User: The target is a transcription factor zinc-finger domain-containing protein from Ralstonia syzygii subsp. celebesensis: MDLGLDDQSIELACPKCAHKFNETIGRLKNNPDITCGGCGATIHISADELRKTLEEVERSLEELRRQLRNFSL

The starting nanobody is: QVQLQESGGGLVQAGGSLRLSCAASGTISSIGVTGWYRQAPGKERELVASIVSVIILEYADSVKGRFTISRDNAKNTVYLQMNSLKPEDTAVYYCAVRLRSSPPSDRDYAYWGQGTQVTVSS

How does it sit?

Reply: Mostly on CDR2. Numbering each chain sequentially, binder Val54 and Ile56 form backbone hydrogen bonds with a target strand at Ala13 and Glu11. Binder Val52, Ile55 and Leu57 lie against a target helix around Val57, and CDR3's Arg98 forms a salt bridge with target Glu56. All structures and binding outcomes here come from prediction, with nothing measured in the lab.

User: What does G32S/S53R/P103A/D106G do?

Reply: It is inferior by the score, with no reliable pose. Binder Ser53 rests against target Thr53, where a long, charged arginine may fit poorly. The other three positions make little steady contact, though any could affect loop shape.

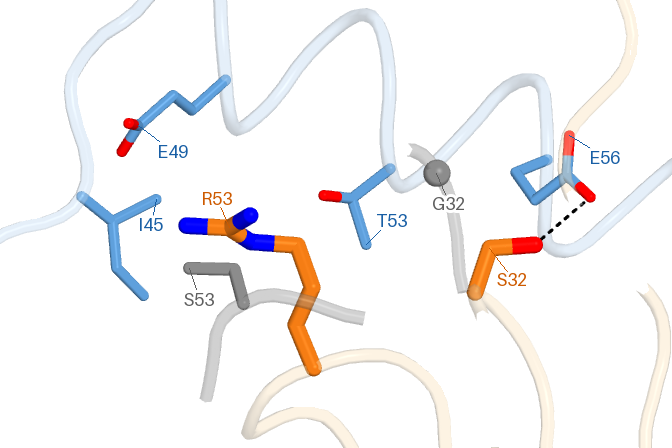
Binder S53R and G32S near target Ile45, Glu49, Thr53 and Glu56, with old side chains gray, new ones orange and target residues blue. In every panel, a dashed line is a polar contact in that particular model; some don't hold up in repeat predictions, and the text doesn't count them.

User: And G32T/V52N?

Reply: The pair is predicted to destabilize the complex, leaving its placement uncertain. Binder Gly32 only grazes target Glu56, but Val52 packs against target Thr53, Glu56 and Val57. A polar amide plausibly suits that snug spot less well.

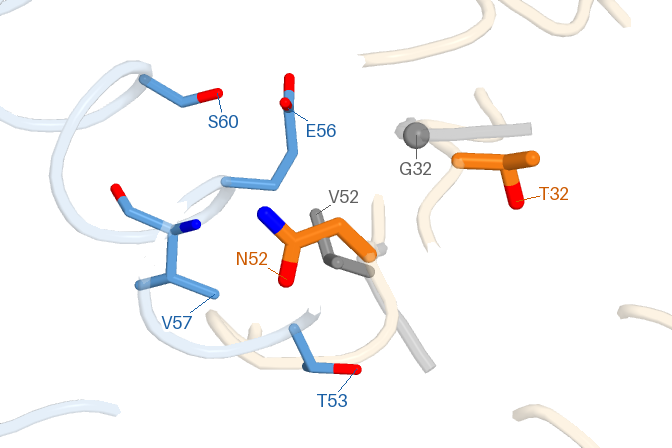
V52N and G32T laid onto the parent pose, near target Thr53, Glu56, Val57 and Ser60.

User: How about G32Y/P104T?

Reply: This is predicted to be damaging, and no clear pose emerges. A large ring replaces the CDR1 glycine beside target Glu56, and CDR3 gives up the proline resting on target Arg59. Crowding or altered loop shape could be responsible.

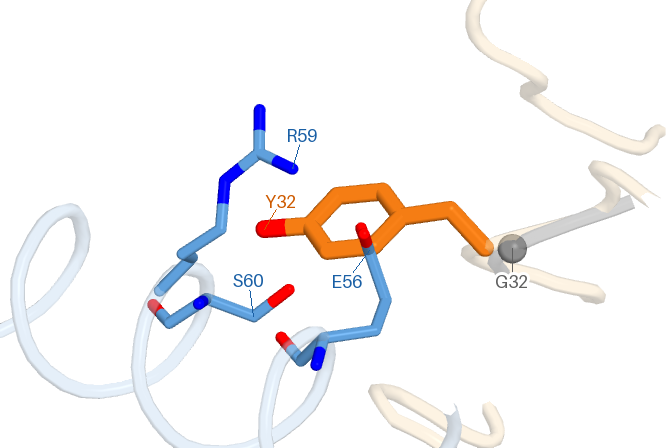
G32Y laid onto the parent pose, near target Glu56, Arg59 and Ser60.

User: What about V33I/I56N?

Reply: The variant is inferior by the score and cannot be placed reliably. Binder Ile56 covers target Glu11, Leu12, Ala13 and Lys20, and asparagine is less suited to such strand pairing. Isoleucine at binder position 33 also adds bulk against target Glu56.

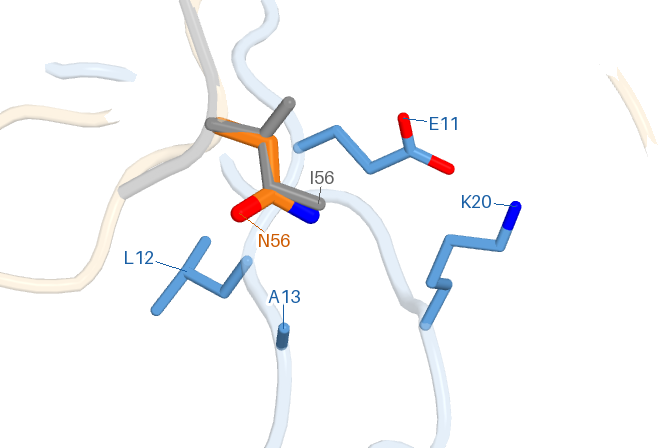
I56N laid onto the parent pose, near target Glu11, Leu12, Ala13 and Lys20.

User: And V33I/S53T/V54S/P104G?

Reply: These are predicted to destabilize the complex, again without a dependable pose. Serine removes the nonpolar surface that binder Val54 sets against target Pro15 and Ile43. That is a plausible cost, but the other three substitutions also alter residues touching the helix.

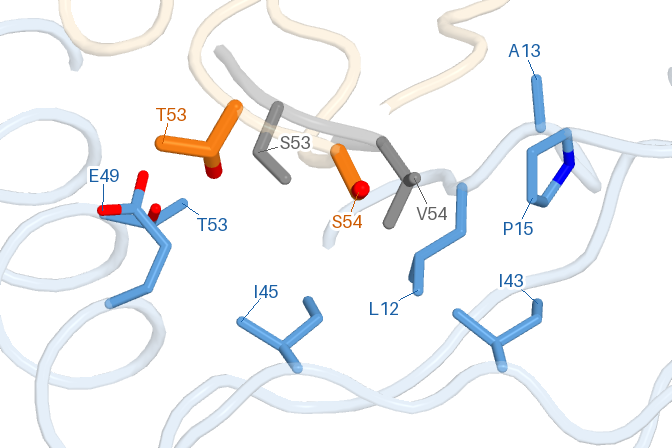
V54S and S53T laid onto the parent pose, near target Leu12, Ala13, Pro15, Ile43 and Thr53.

User: What happens with I55F/I56F/P104Y/D106Y?

Reply: The set is predicted to be damaging, and the pose is unresolved. Binder Ile55 fits between strand and helix, touching target Ile10, Leu12, Thr53 and Val57. Rings there and at neighboring position 56 may be too bulky, though the CDR3 tyrosines cannot be judged separately.

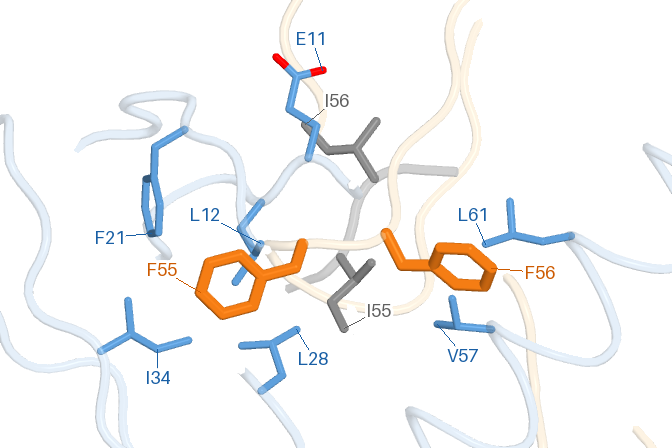
I55F and I56F laid onto the parent pose, near target Glu11, Leu12, Phe21 and Val57.

User: And S29D/S53N/S101E?

Reply: This variant is far superior by the score and becomes the parent sequence. Binder Asn53 keeps serine's contact with target Thr53, and binder Val54 gains one with target Leu12. Neither new acidic residue touches the target steadily, so the contacts don't explain a gain this large.

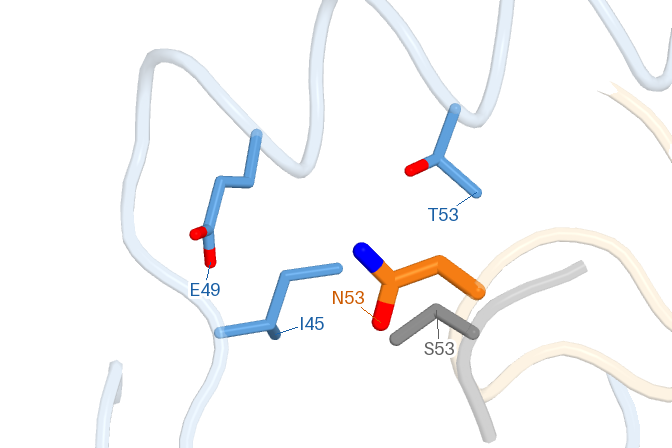
S53N near target Ile45, Glu49 and Thr53.

User: What does N53Q/R100N do?

Reply: It is predicted to destabilize the complex greatly, with no trustworthy pose. Binder Arg100 lies along target Lys52 and hydrogen-bonds to its backbone, which asparagine may be too short to reach. Glutamine meanwhile lengthens the side chain facing target Thr53.

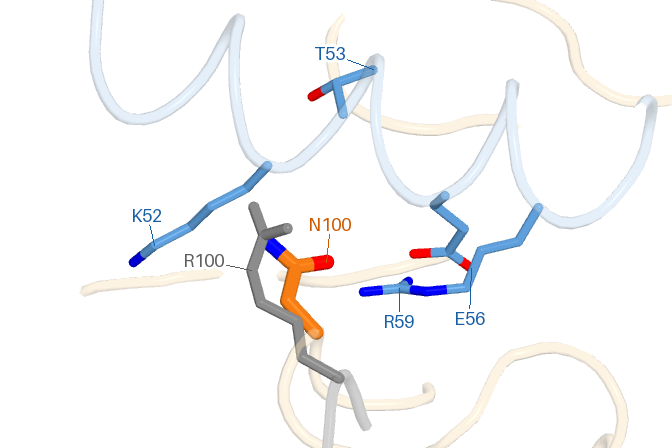
R100N near target Lys52, Thr53, Glu56 and Arg59.

User: How about I56V/P104Y?

Reply: The pair is predicted to be advantageous and is carried forward. Binder Val56 keeps the backbone bond to target Glu11 and packing on Leu12, shedding Ala13, while binder Tyr104 has no steady contact. Binder Ile31 now meets target Lys52, and Arg100 meets target Arg59 despite their like charges. A smaller branched residue may seat the strand better.

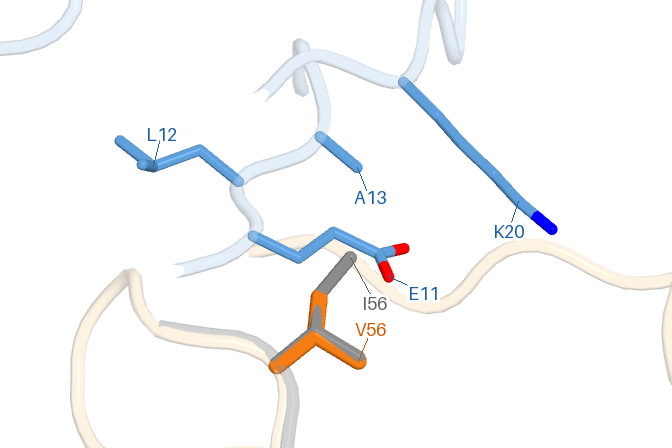
I56V near target Glu11, Leu12, Ala13 and Lys20.

User: And V33I/V56I?

Reply: By the score, it is far inferior. Binder Ile56 reaches target Ala13 and Lys20, but Ile33 only brushes target Glu56 and Ser60. Binder Val54 loses target Ile43, and framework residues Phe67 and Ser70 lose target Lys20 and Ala13. The added bulk may nudge the surfaces apart.

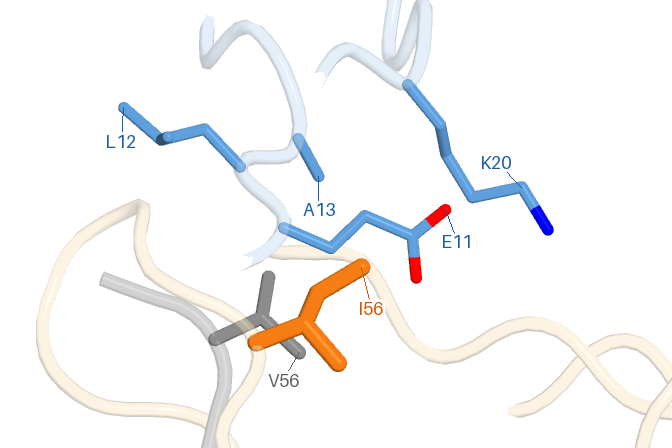
V56I near target Glu11, Leu12, Ala13 and Lys20.

User: What about I31Y/N53F/R100Q?

Reply: This is predicted to be very damaging. Binder Phe53 touches target Ile45, Glu49, Leu50 and Thr53 but lacks asparagine's hydrogen bond to Thr53. Binder Tyr31 contacts target Thr53 and Glu56 instead of Lys52, and Gln100 lets go of target Arg59. The pose shifts, parting binder Val33 and Val52 from target Glu56, and binder Val54 from target Ile43. The rings seem to gain contacts at their neighbors' expense.

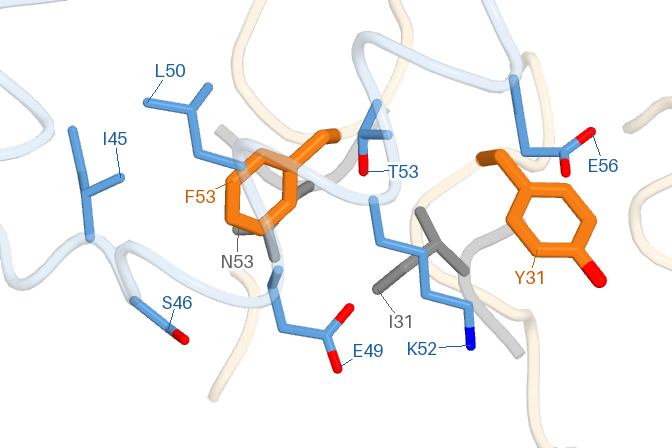
N53F and I31Y near target Ile45, Glu49, Leu50, Lys52, Thr53 and Glu56.

User: And S30N/V33A/E58G/D106S?

Reply: Together they are predicted to stabilize the complex, giving a new parent sequence. Binder Ala33 eases off target Glu56, and Gly58 skims the target's tail, Phe71 to Leu73. Binder Leu57 trades target Ser60 for Leu64, a better nonpolar match, while Arg100 replaces Ile31 against target Lys52. Smaller side chains may let CDR2 settle; binder positions 30 and 106 make no steady contact.

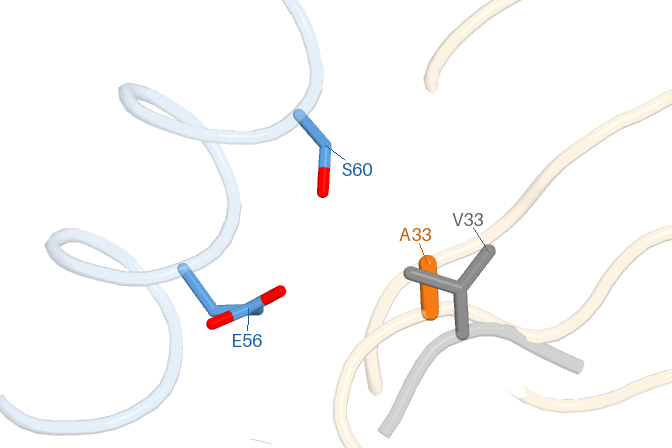
V33A near target Glu56 and Ser60.

User: How does G58V/R100H fare?

Reply: It is far inferior by the score and adopts a different pose. Binder Val58 grazes the target helix between Val57 and Leu64 instead of the tail, and His100 loses arginine's contact with target Lys52. Either substitution could drive the rearrangement.

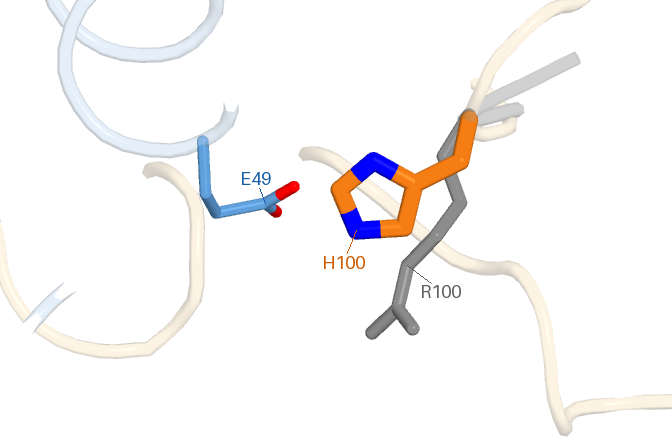
R100H near target Glu49, with the old binder laid onto the new pose.

User: What about L57F/G58Q/Y59K?

Reply: The prediction is a strong destabilization, with no settled pose. Binder Leu57 nestles against target Val57, Leu61 and Leu64, where a ring may not fit. Binder Tyr59 packs on target Lys20 and pairs backbones with Ser72, so lysine could bring repulsion, while Gln58 may crowd the tail.

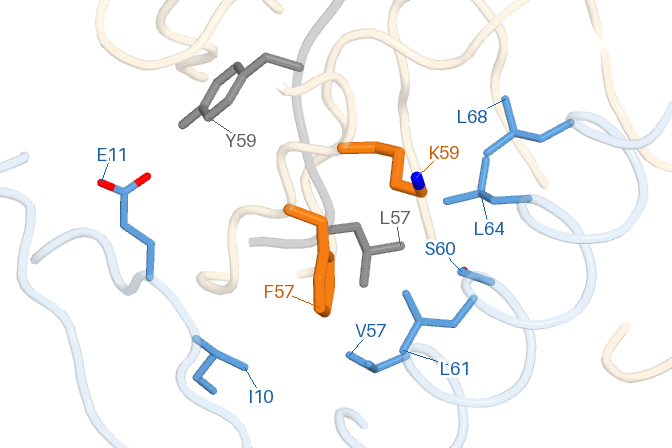
L57F and Y59K near target Ile10, Glu11, Val57, Leu61 and Leu64.

User: And R98K/P103S?

Reply: This variant is superior by the score and is kept. Binder Arg98 only brushes target Ser60 in the parent sequence, whereas Lys98 forms a salt bridge with target Glu63. Binder Ser50, Val56 and Lys64 gain contacts with the tail, though Arg100 stops packing on target Lys52. The charge pair probably helps, but binder Ser103, without steady contact, could reshape CDR3.

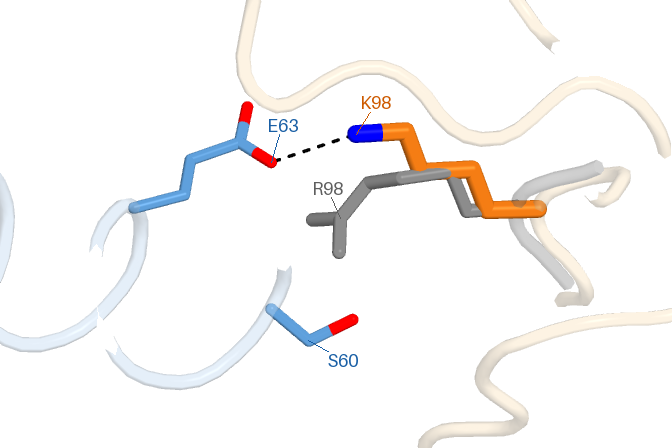
R98K near target Ser60 and Glu63.

User: What does G58Q/Y59N/S105Y/R107N do?

Reply: It is predicted to be highly damaging, with no convincing pose. Binder positions 105 and 107 have no steady target contact, so suspicion falls on CDR2. Glutamine adds bulk beside the tail, and asparagine removes the ring lying on target Lys20.

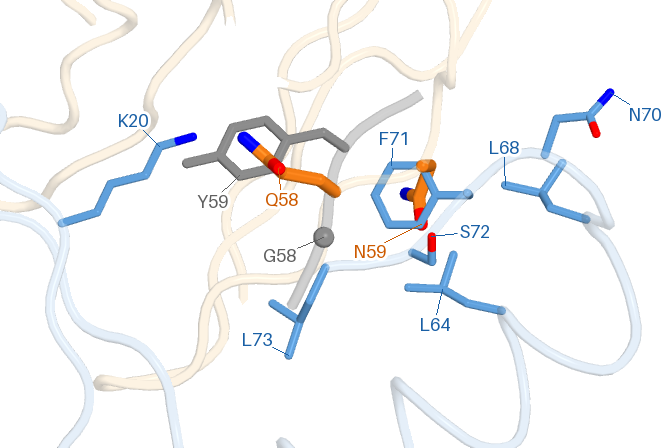
Y59N and G58Q laid onto the parent pose, near target Lys20, Phe71, Ser72 and Leu73.

User: Which design is best overall?

Reply: The one accumulating S29D/S53N/S101E, I56V/P104Y, S30N/V33A/E58G/D106S and R98K/P103S. It is far superior to the start by the score, with a confidently predicted interface.

Its sequence is: QVQLQESGGGLVQAGGSLRLSCAASGTIDNIGATGWYRQAPGKERELVASIVNVIVLGYADSVKGRFTISRDNAKNTVYLQMNSLKPEDTAVYYCAVKLRESSYSSRDYAYWGQGTQVTVSS

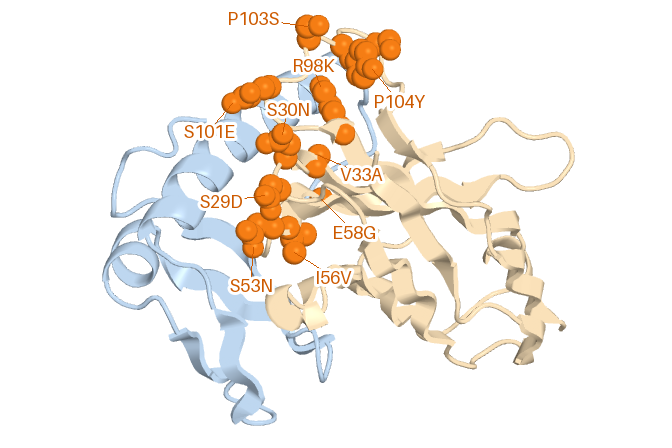
The whole final complex, target pale blue and binder pale orange, with side chains that differ from the start as orange spheres.

User: What does this target want from a binder?

Reply: The predictions favor a CDR2 of medium-sized aliphatic residues bridging the target's strand and helix. Binder Val52, Ile55 and Leu57 surround target Val57, Val54 covers target Leu12, Ile43 and Ile45, and Val56 pairs backbones with target Glu11. Compact, polar binder Asn53 suits target Thr53.

They also favor small residues at binder positions 33 and 58, Tyr59 against target Lys20, Lys98 opposite target Glu63, and a long Arg100 along the helix. The framework contributes too, with Leu47, Asp61 and Lys64 holding the target's tail and Thr68 and Ser70 meeting the region from target Ala13 to Lys20.

The predictions argue against rings at binder positions 53 and 55 to 57, polar replacements at 52, 54 or 56, added bulk at 32, 33 or 58, and replacing Tyr59 or Arg100. Every variant combines substitutions, so these individual preferences remain inferences.